Engineer: The site on our target, a bacterial SiaC family regulatory phosphoprotein domain-containing protein, poses a mixed chemical problem. Its helices set greasy side chains right beside charged ones, so a nanobody has to cover the first kind without leaving the second short of water or partners.

The target sequence is: MERLLIGASQKIPLVHMDADKGVIELKGRSTPEDTDKLFGPIIKWVEAYVNEAKPLTIVNFHFEYFNSSSTKALMRLINKMVALEKKDSYEIEINWLYFDEDMLEYGQDFEELSGLTFNFIESDYSNINFDLESY

The starting nanobody is: QVQLVESGGGLVQSGDSLRLSCTASGRLFSRFTIGWYRQAPGKRRELVADIAPDGSTNYADSVKGRFTISRDNTKDTVYLQMNSLKPEDTAVYYCNADREAFGVDYWGKGTQVTVSS

Here is the predicted structure of the unmutated complex.
């Protein structure tokens, strides 16, 4: 399946999703004017990926901020990934990168509500690579 | 996942009391609005009472003064004390845990309350 690559702005995160590498990444800020326009394709991509997932899938979340509509969309997205954990031959590694306590608490909430296990990694938002050419 | 387990239902006579319990799994219990709903055969599920994280409560008009909802976050449990029960209170009672900020809620399997005249 084709990879999904979207460049970041002040309103949308960098999105990098590569089925061949088993990688799913969202980084930056998420305050889209139309949440479904941003997250609809992302959720559909994950739904398709679950059917042909790699033995190891690495998911990286590194948000500076996201609004209330993005919180709900992220919850839906993360719940779609539960199927990857329940398969005998598959493994999912979810990295929740954060710099402040509020973002850590959001990650802990997503972990509990989904039932998945996250790795919590402290990382300054300046460490996010926004250069599309490097992906 | 959040799991909810109701208990305390049964068969009682008109005028009796029952106390329902809803116990939730997970460390997020204190962040949920917990509600009791009921559904009689052939009827829509209706809110009976709920209790917010800050302790504020709502009651359906039909149960005000008779039912009391309370929560104990140290036991991850919400109680519904049902006094002066009437045959009209006969229903399956369901616990609901709502986390509106994340757009999710969870339901228990329900517990039967039957009030004979």
């Amino acid at each position: 399946m084709e990879r999904l690559l979207i460049g970041a702005s002040q309103k949308i995160p960098l999105v990098h999703m590569d089925a061949d590498k088993g990688v799913i990444e969202l980084k930056g800020r998420s305050t889209p004017e139309d949440t479904d326009k941003l997250f609809g394709p992302i959720i559909k991509w994950v739904e398709a990926y679950v059917n042909e997932a790699k033995p190891l899938t690495i998911v990286n979340f590194h948000f500076e901020y996201f609004n209330s509509s993005s919180t709900k969309a992220l919850m839906r997205l993360i719940n779609k990934m539960v199927a990857l954990e329940k398969k005998d031959s598959y493994e999912i590694e979810i990295n929740w990168l954060y710099f402040d306590e509020d973002m850590l608490e959001y990650g802990q909430d997503f972990e509990e509500l989904s039932g998945l296990t996250f790795n919590f990694i402290e990382s300054d938002y300046s460490n996010i690579n926004f250069d599309l050419e490097s992906y | 996942q959040v799991q909810l387990v109701e208990s305390g239902g049964g068969l009682v006579q008109s005028g009796d009391s029952l106390r329902l319990s809803c116990t939730a799994s997970g460390r997020l219990f204190s962040r949920f609005t917990i509600g009791w709903y009921r559904q009689a055969p052939g009827k829509r599920r209706e809110l009976v009472a709920d209790i917010a994280p800050d302790g504020s409560t709502n009651y359906a008009d039909s149960v005000k003064g008779r039912f009391t909802i309370s929560r104990d976050n140290t036991k991850d449990t919400v109680y519904l004390q049902m006094n002066s029960l009437k045959p009209e209170d006969t229903a399956v009672y369901y616990c609901n845990a709502d986390r509106e900020a994340f757009g999710v809620d969870y339901w228990g399997k329900g517990t039967q309350v039957t009030v004979s005249s």

Analyst: Every structure and outcome here is computed, and none has been confirmed by experiment. Numbering runs sequentially along each chain, with no antibody scheme. Each round is compared with the baseline, the best design so far.

Engineer: In the binder's CDR3, V104 rests against target M75 and L113. What does V104Y do?

Analyst: Predicted affinity falls sharply, and the nanobody has no reliable placement. A tyrosine ring may be too bulky for the space that valine fills.

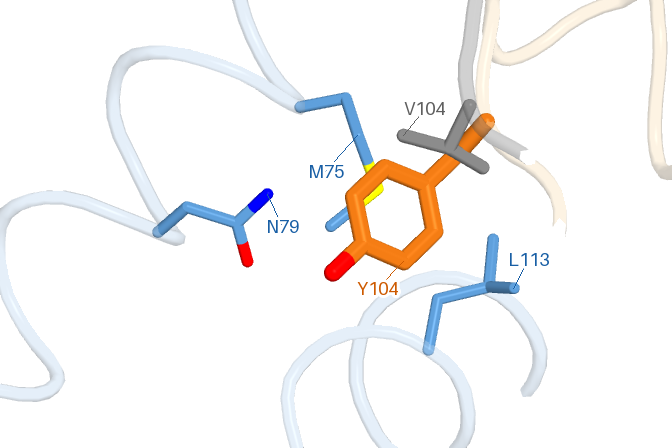
V104Y beside target M75, N79 and L113, with the old side chain gray, the new one orange and target residues blue. Each close-up shows one of several predicted models, with close polar atoms joined by dashes; the text goes by what most predictions agree on, which may be fewer bonds.

Engineer: Binder A101 grazes target S68, T71 and K72, while binder G103 just reaches K72. What about A101F+G103D?

Analyst: The pair is predicted to destabilize the complex severely. No dependable arrangement emerges, and this round cannot separate the two mutations.

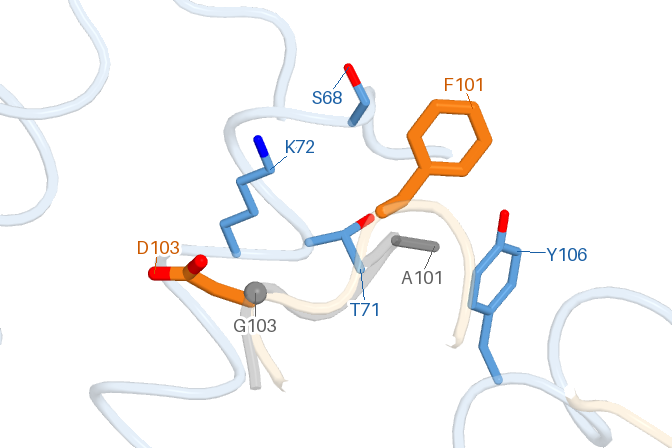
A101F+G103D with target S68, T71, K72 and Y106.

Engineer: And A101F alone, at that same lightly touching position?

Analyst: Again predicted affinity falls a long way, with the docking uncertain. Phenylalanine is enough to do the damage, perhaps by crowding the rim of the site. That leaves the effect of G103D open.

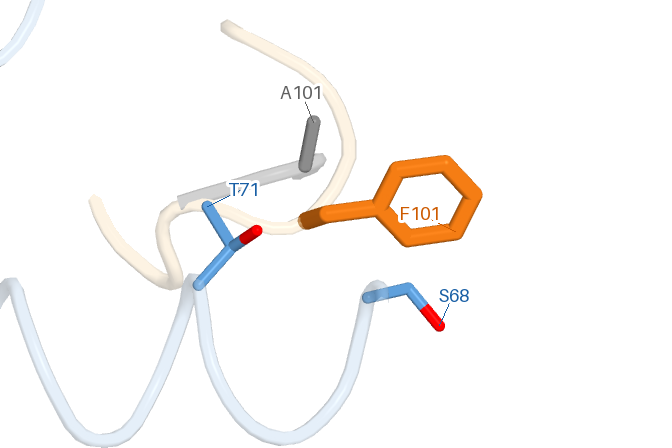
A101F with target S68 and T71.

Engineer: G26 in the binder's CDR1 brushes target E112, much as G103 brushes target K72. How does G26R+G103Q fare?

Analyst: It is predicted to destabilize the complex greatly, and there are no trustworthy contacts to read. Glycines permit tight loop turns, so either replacement could disturb its loop.

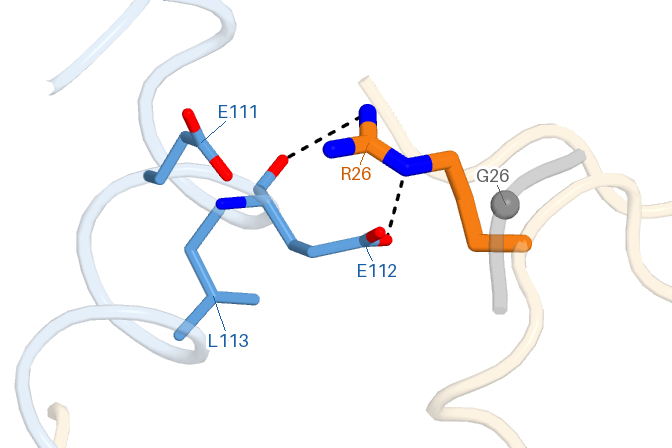
G26R with target E111, E112 and L113.

Engineer: Also in CDR1, F32 leans on target L113. What happens with F32L?

Analyst: Predicted affinity is essentially unchanged, and the baseline keeps F32. The leucine makes no consistent target contact, but binder R99 now lies against L113, which may compensate.

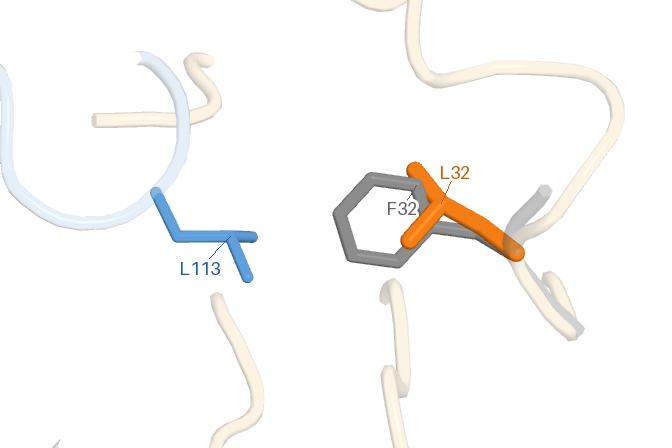
F32L with target L113.

Engineer: Binder V104 covers target M75 and L113, and binder Y106 both touches L113 and hydrogen-bonds to its backbone. What of V104T+Y106L?

Analyst: Predicted affinity falls steeply, and the binding geometry is unresolved. Threonine brings a hydroxyl to a greasy patch, while leucine's side chain cannot donate a hydrogen bond. Either could be responsible.

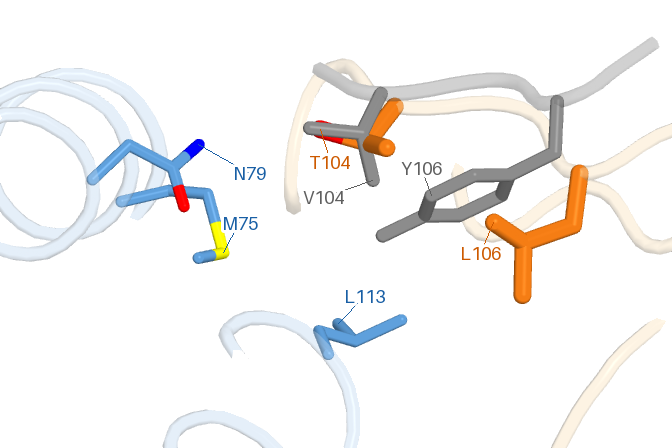
V104T+Y106L with target M75, N79 and L113.

Engineer: Binder F102 sits among the target's T71, M75, Y106, D109, F110 and L113. What follows from F102G?

Analyst: A large fall in predicted affinity, with no settled position for the nanobody. Removing the ring presumably empties a pocket between the helices and loosens CDR3.

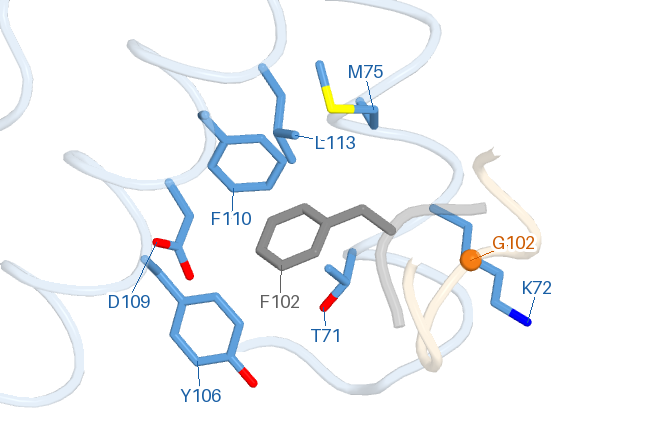
F102G, laid onto the earlier design's pose, with target T71, K72, M75, Y106, D109, F110 and L113.

Engineer: And F102L, among those same neighbours?

Analyst: That too is predicted to destabilize the complex heavily, leaving its arrangement in doubt. Hydrophobicity alone seems insufficient, and the pocket probably needs the reach and flat face of a ring.

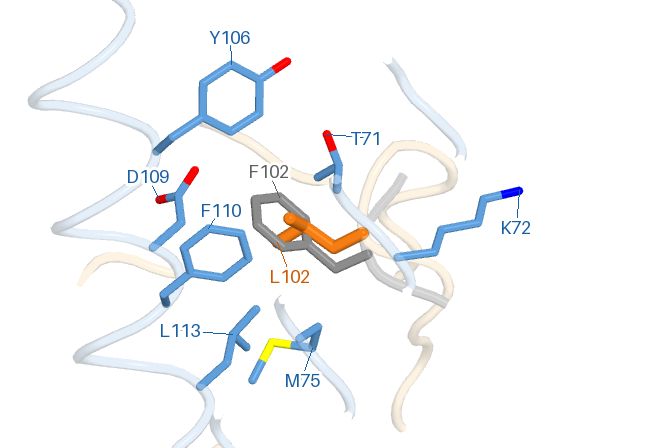
F102L with target T71, K72, M75, Y106, D109, F110 and L113.

Engineer: Binder Y106 has its packing and hydrogen bond with target L113. What does Y106H give?

Analyst: Predicted affinity falls, though less drastically, and the placement is unreliable. Histidine can donate a hydrogen bond, but it may be too short to reach that backbone while packing as tyrosine does.

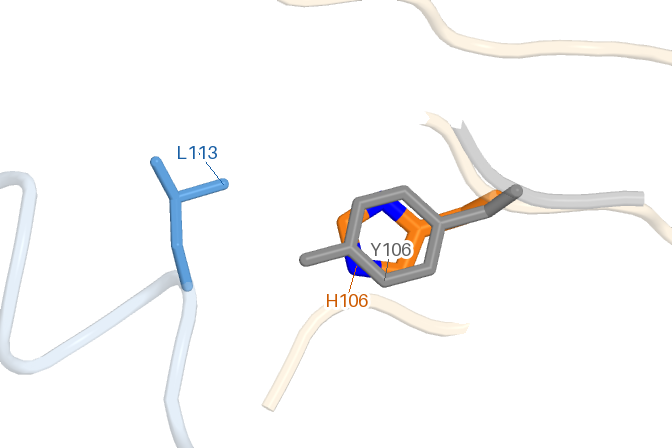
Binder Y106H with target L113.

Engineer: What about G103Q by itself, where the binder's glycine skims target K72?

Analyst: Predicted affinity falls markedly, with no convincing docked structure. This mutation could account for the earlier G26R+G103Q result, so G26R cannot be judged. Glutamine may fit poorly here, but there are no contacts to show why.

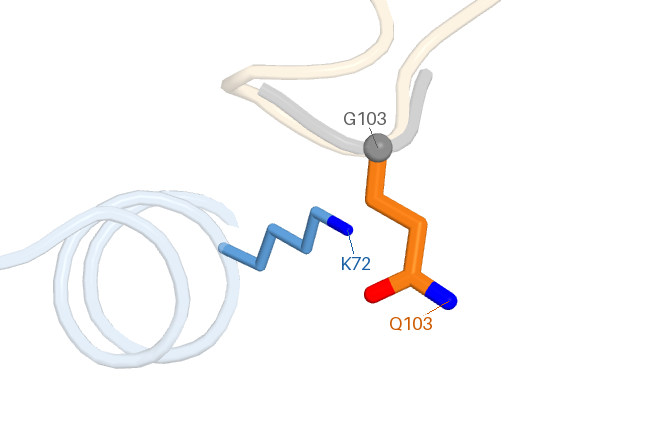
G103Q with target K72.

Engineer: The baseline is still the starting design, with F102 in the pocket and G103 near target K72. How does F102Y+G103D compare?

Analyst: It is predicted to stabilize the complex and becomes the baseline. Y102 keeps the ring's pocket contacts and adds a hydrogen bond to target D109. D103 lies against target K72, and binder L28 gains a backbone hydrogen bond to target E112. The hydroxyl plausibly suits the pocket's acidic edge, and aspartate the nearby lysine, although no salt bridge appears between them. Neither mutation can take sole credit, but position 103 evidently need not be glycine.

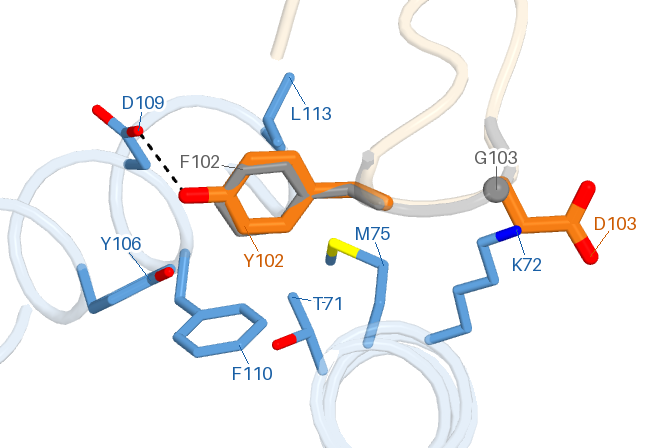
F102Y+G103D with target T71, K72, M75, Y106, D109, F110 and L113.

Engineer: Binder L28 now has that backbone bond, besides touching target E112 and L113. What does L28I do?

Analyst: Predicted affinity falls sharply. Isoleucine still touches both residues, and binder R31 picks up contact with target E105, but the backbone hydrogen bond is gone. Branching closer to the main chain may push CDR1 out of alignment.

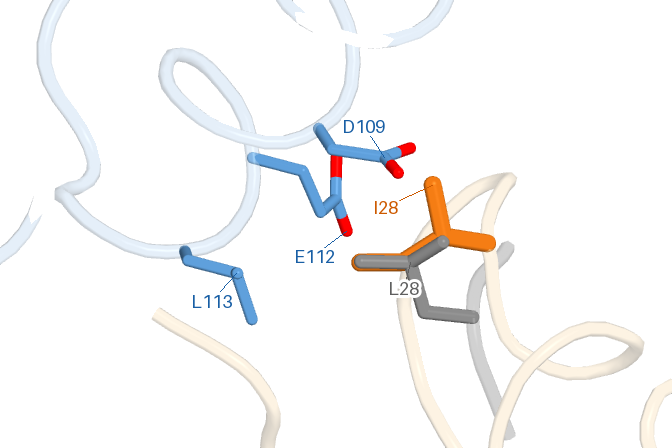
L28I with target D109, E112 and L113.

Engineer: Binder A101 still only grazes target S68, T71 and K72. What about A101D?

Analyst: Predicted affinity rises, and A101D joins the baseline. The aspartate makes only glancing contact with T71 and K72, while binder Q1 loses its backbone hydrogen bond to target E112, so the contacts do not explain the gain. A small acid may benefit from the lysine's charge where phenylalanine is too large.

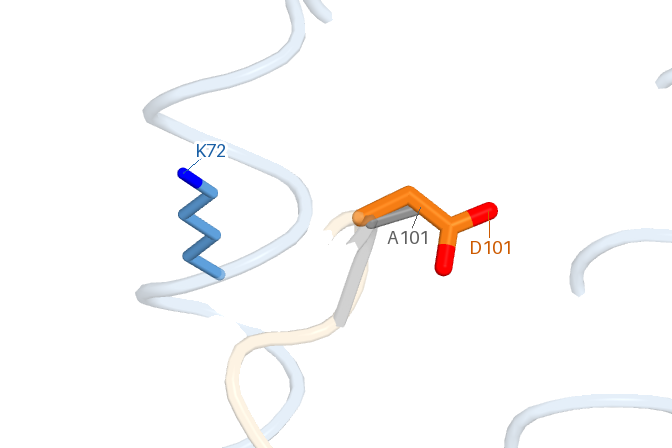
A101D with target K72.

Engineer: How does Y106R fare, given that the binder's tyrosine rests on target L113 and bonds to its backbone?

Analyst: It is predicted to destabilize the complex, so tyrosine stays. Arginine keeps the hydrogen bond but loses the packing. Together with the histidine result, this suggests that the position needs both.

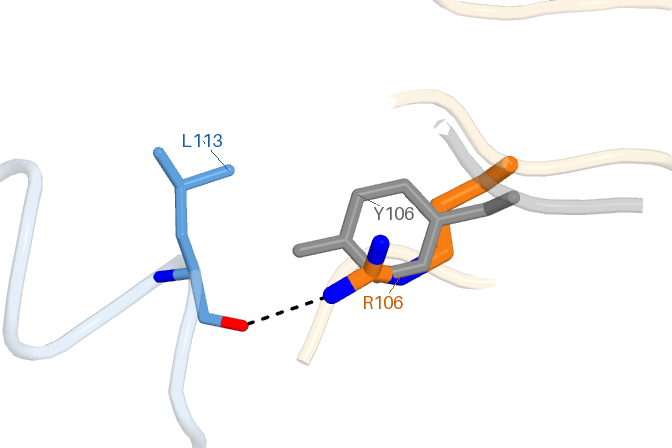
Binder Y106R with target L113.

Engineer: R99 in the binder's CDR3 forms a salt bridge with target D109. What happens with R99L?

Analyst: Predicted affinity rises, and the mutation is carried forward. L99 settles against target L113. The bridge to D109 goes, as does one that the baseline has between binder E100 and target K72. Covering the greasy patch is probably worth more than these charge pairs, especially as D109 has other partners.

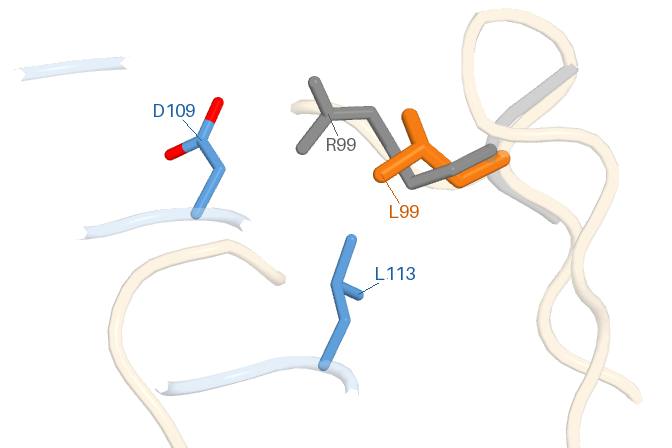
R99L with target D109 and L113.

Engineer: Binder R27 now makes salt bridges with target D109 and E112, and touches and hydrogen-bonds to Q108 and E112. Binder Y102 fills the pocket and bonds to D109. What does R27Y+Y102W do?

Analyst: It is predicted to destabilize the complex strongly, so the baseline stands. Y27 hydrogen-bonds to target Q108 and D109 and touches E112, but the salt bridges vanish. W102 keeps the pocket neighbours without the bond to D109, and binder V104 loses contact with target M75. Lost charge, an oversized ring or both could be the cause.

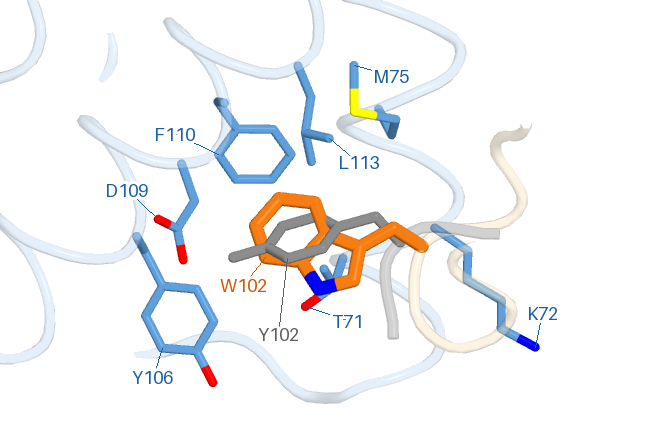
Y102W with target T71, K72, M75, Y106, D109, F110 and L113.

Engineer: Which design comes out best overall?

Analyst: The one carrying R99L+A101D+F102Y+G103D. Its predicted affinity is far above the starting design's, and its interface is modelled with confidence.

Its sequence is: QVQLVESGGGLVQSGDSLRLSCTASGRLFSRFTIGWYRQAPGKRRELVADIAPDGSTNYADSVKGRFTISRDNTKDTVYLQMNSLKPEDTAVYYCNADLEDYDVDYWGKGTQVTVSS

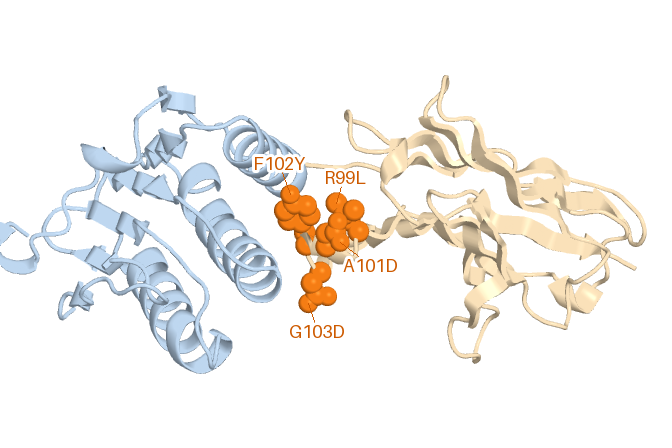
The whole final complex, with the target pale blue, the binder pale orange and side chains that differ from the start as orange spheres.

Engineer: What does this target want from a binder?

Analyst: The predictions favor a six-membered aromatic ring at binder position 102, with tyrosine also reaching target D109. They favor covering target L113 with binder L28, L99, V104 and Y106, the last also bonding to its backbone, while the ring of binder F32 appears dispensable. Around that core, the best design matches charges: binder R27 and R31 face the acidic patch of target D109 and E112, and aspartates at binder 101 and 103 sit near target K72.

The predictions disfavor bulky rings at binder 101 or 104, glycine or leucine at 102, glutamine at 103, isoleucine at 28, and histidine or arginine at 106.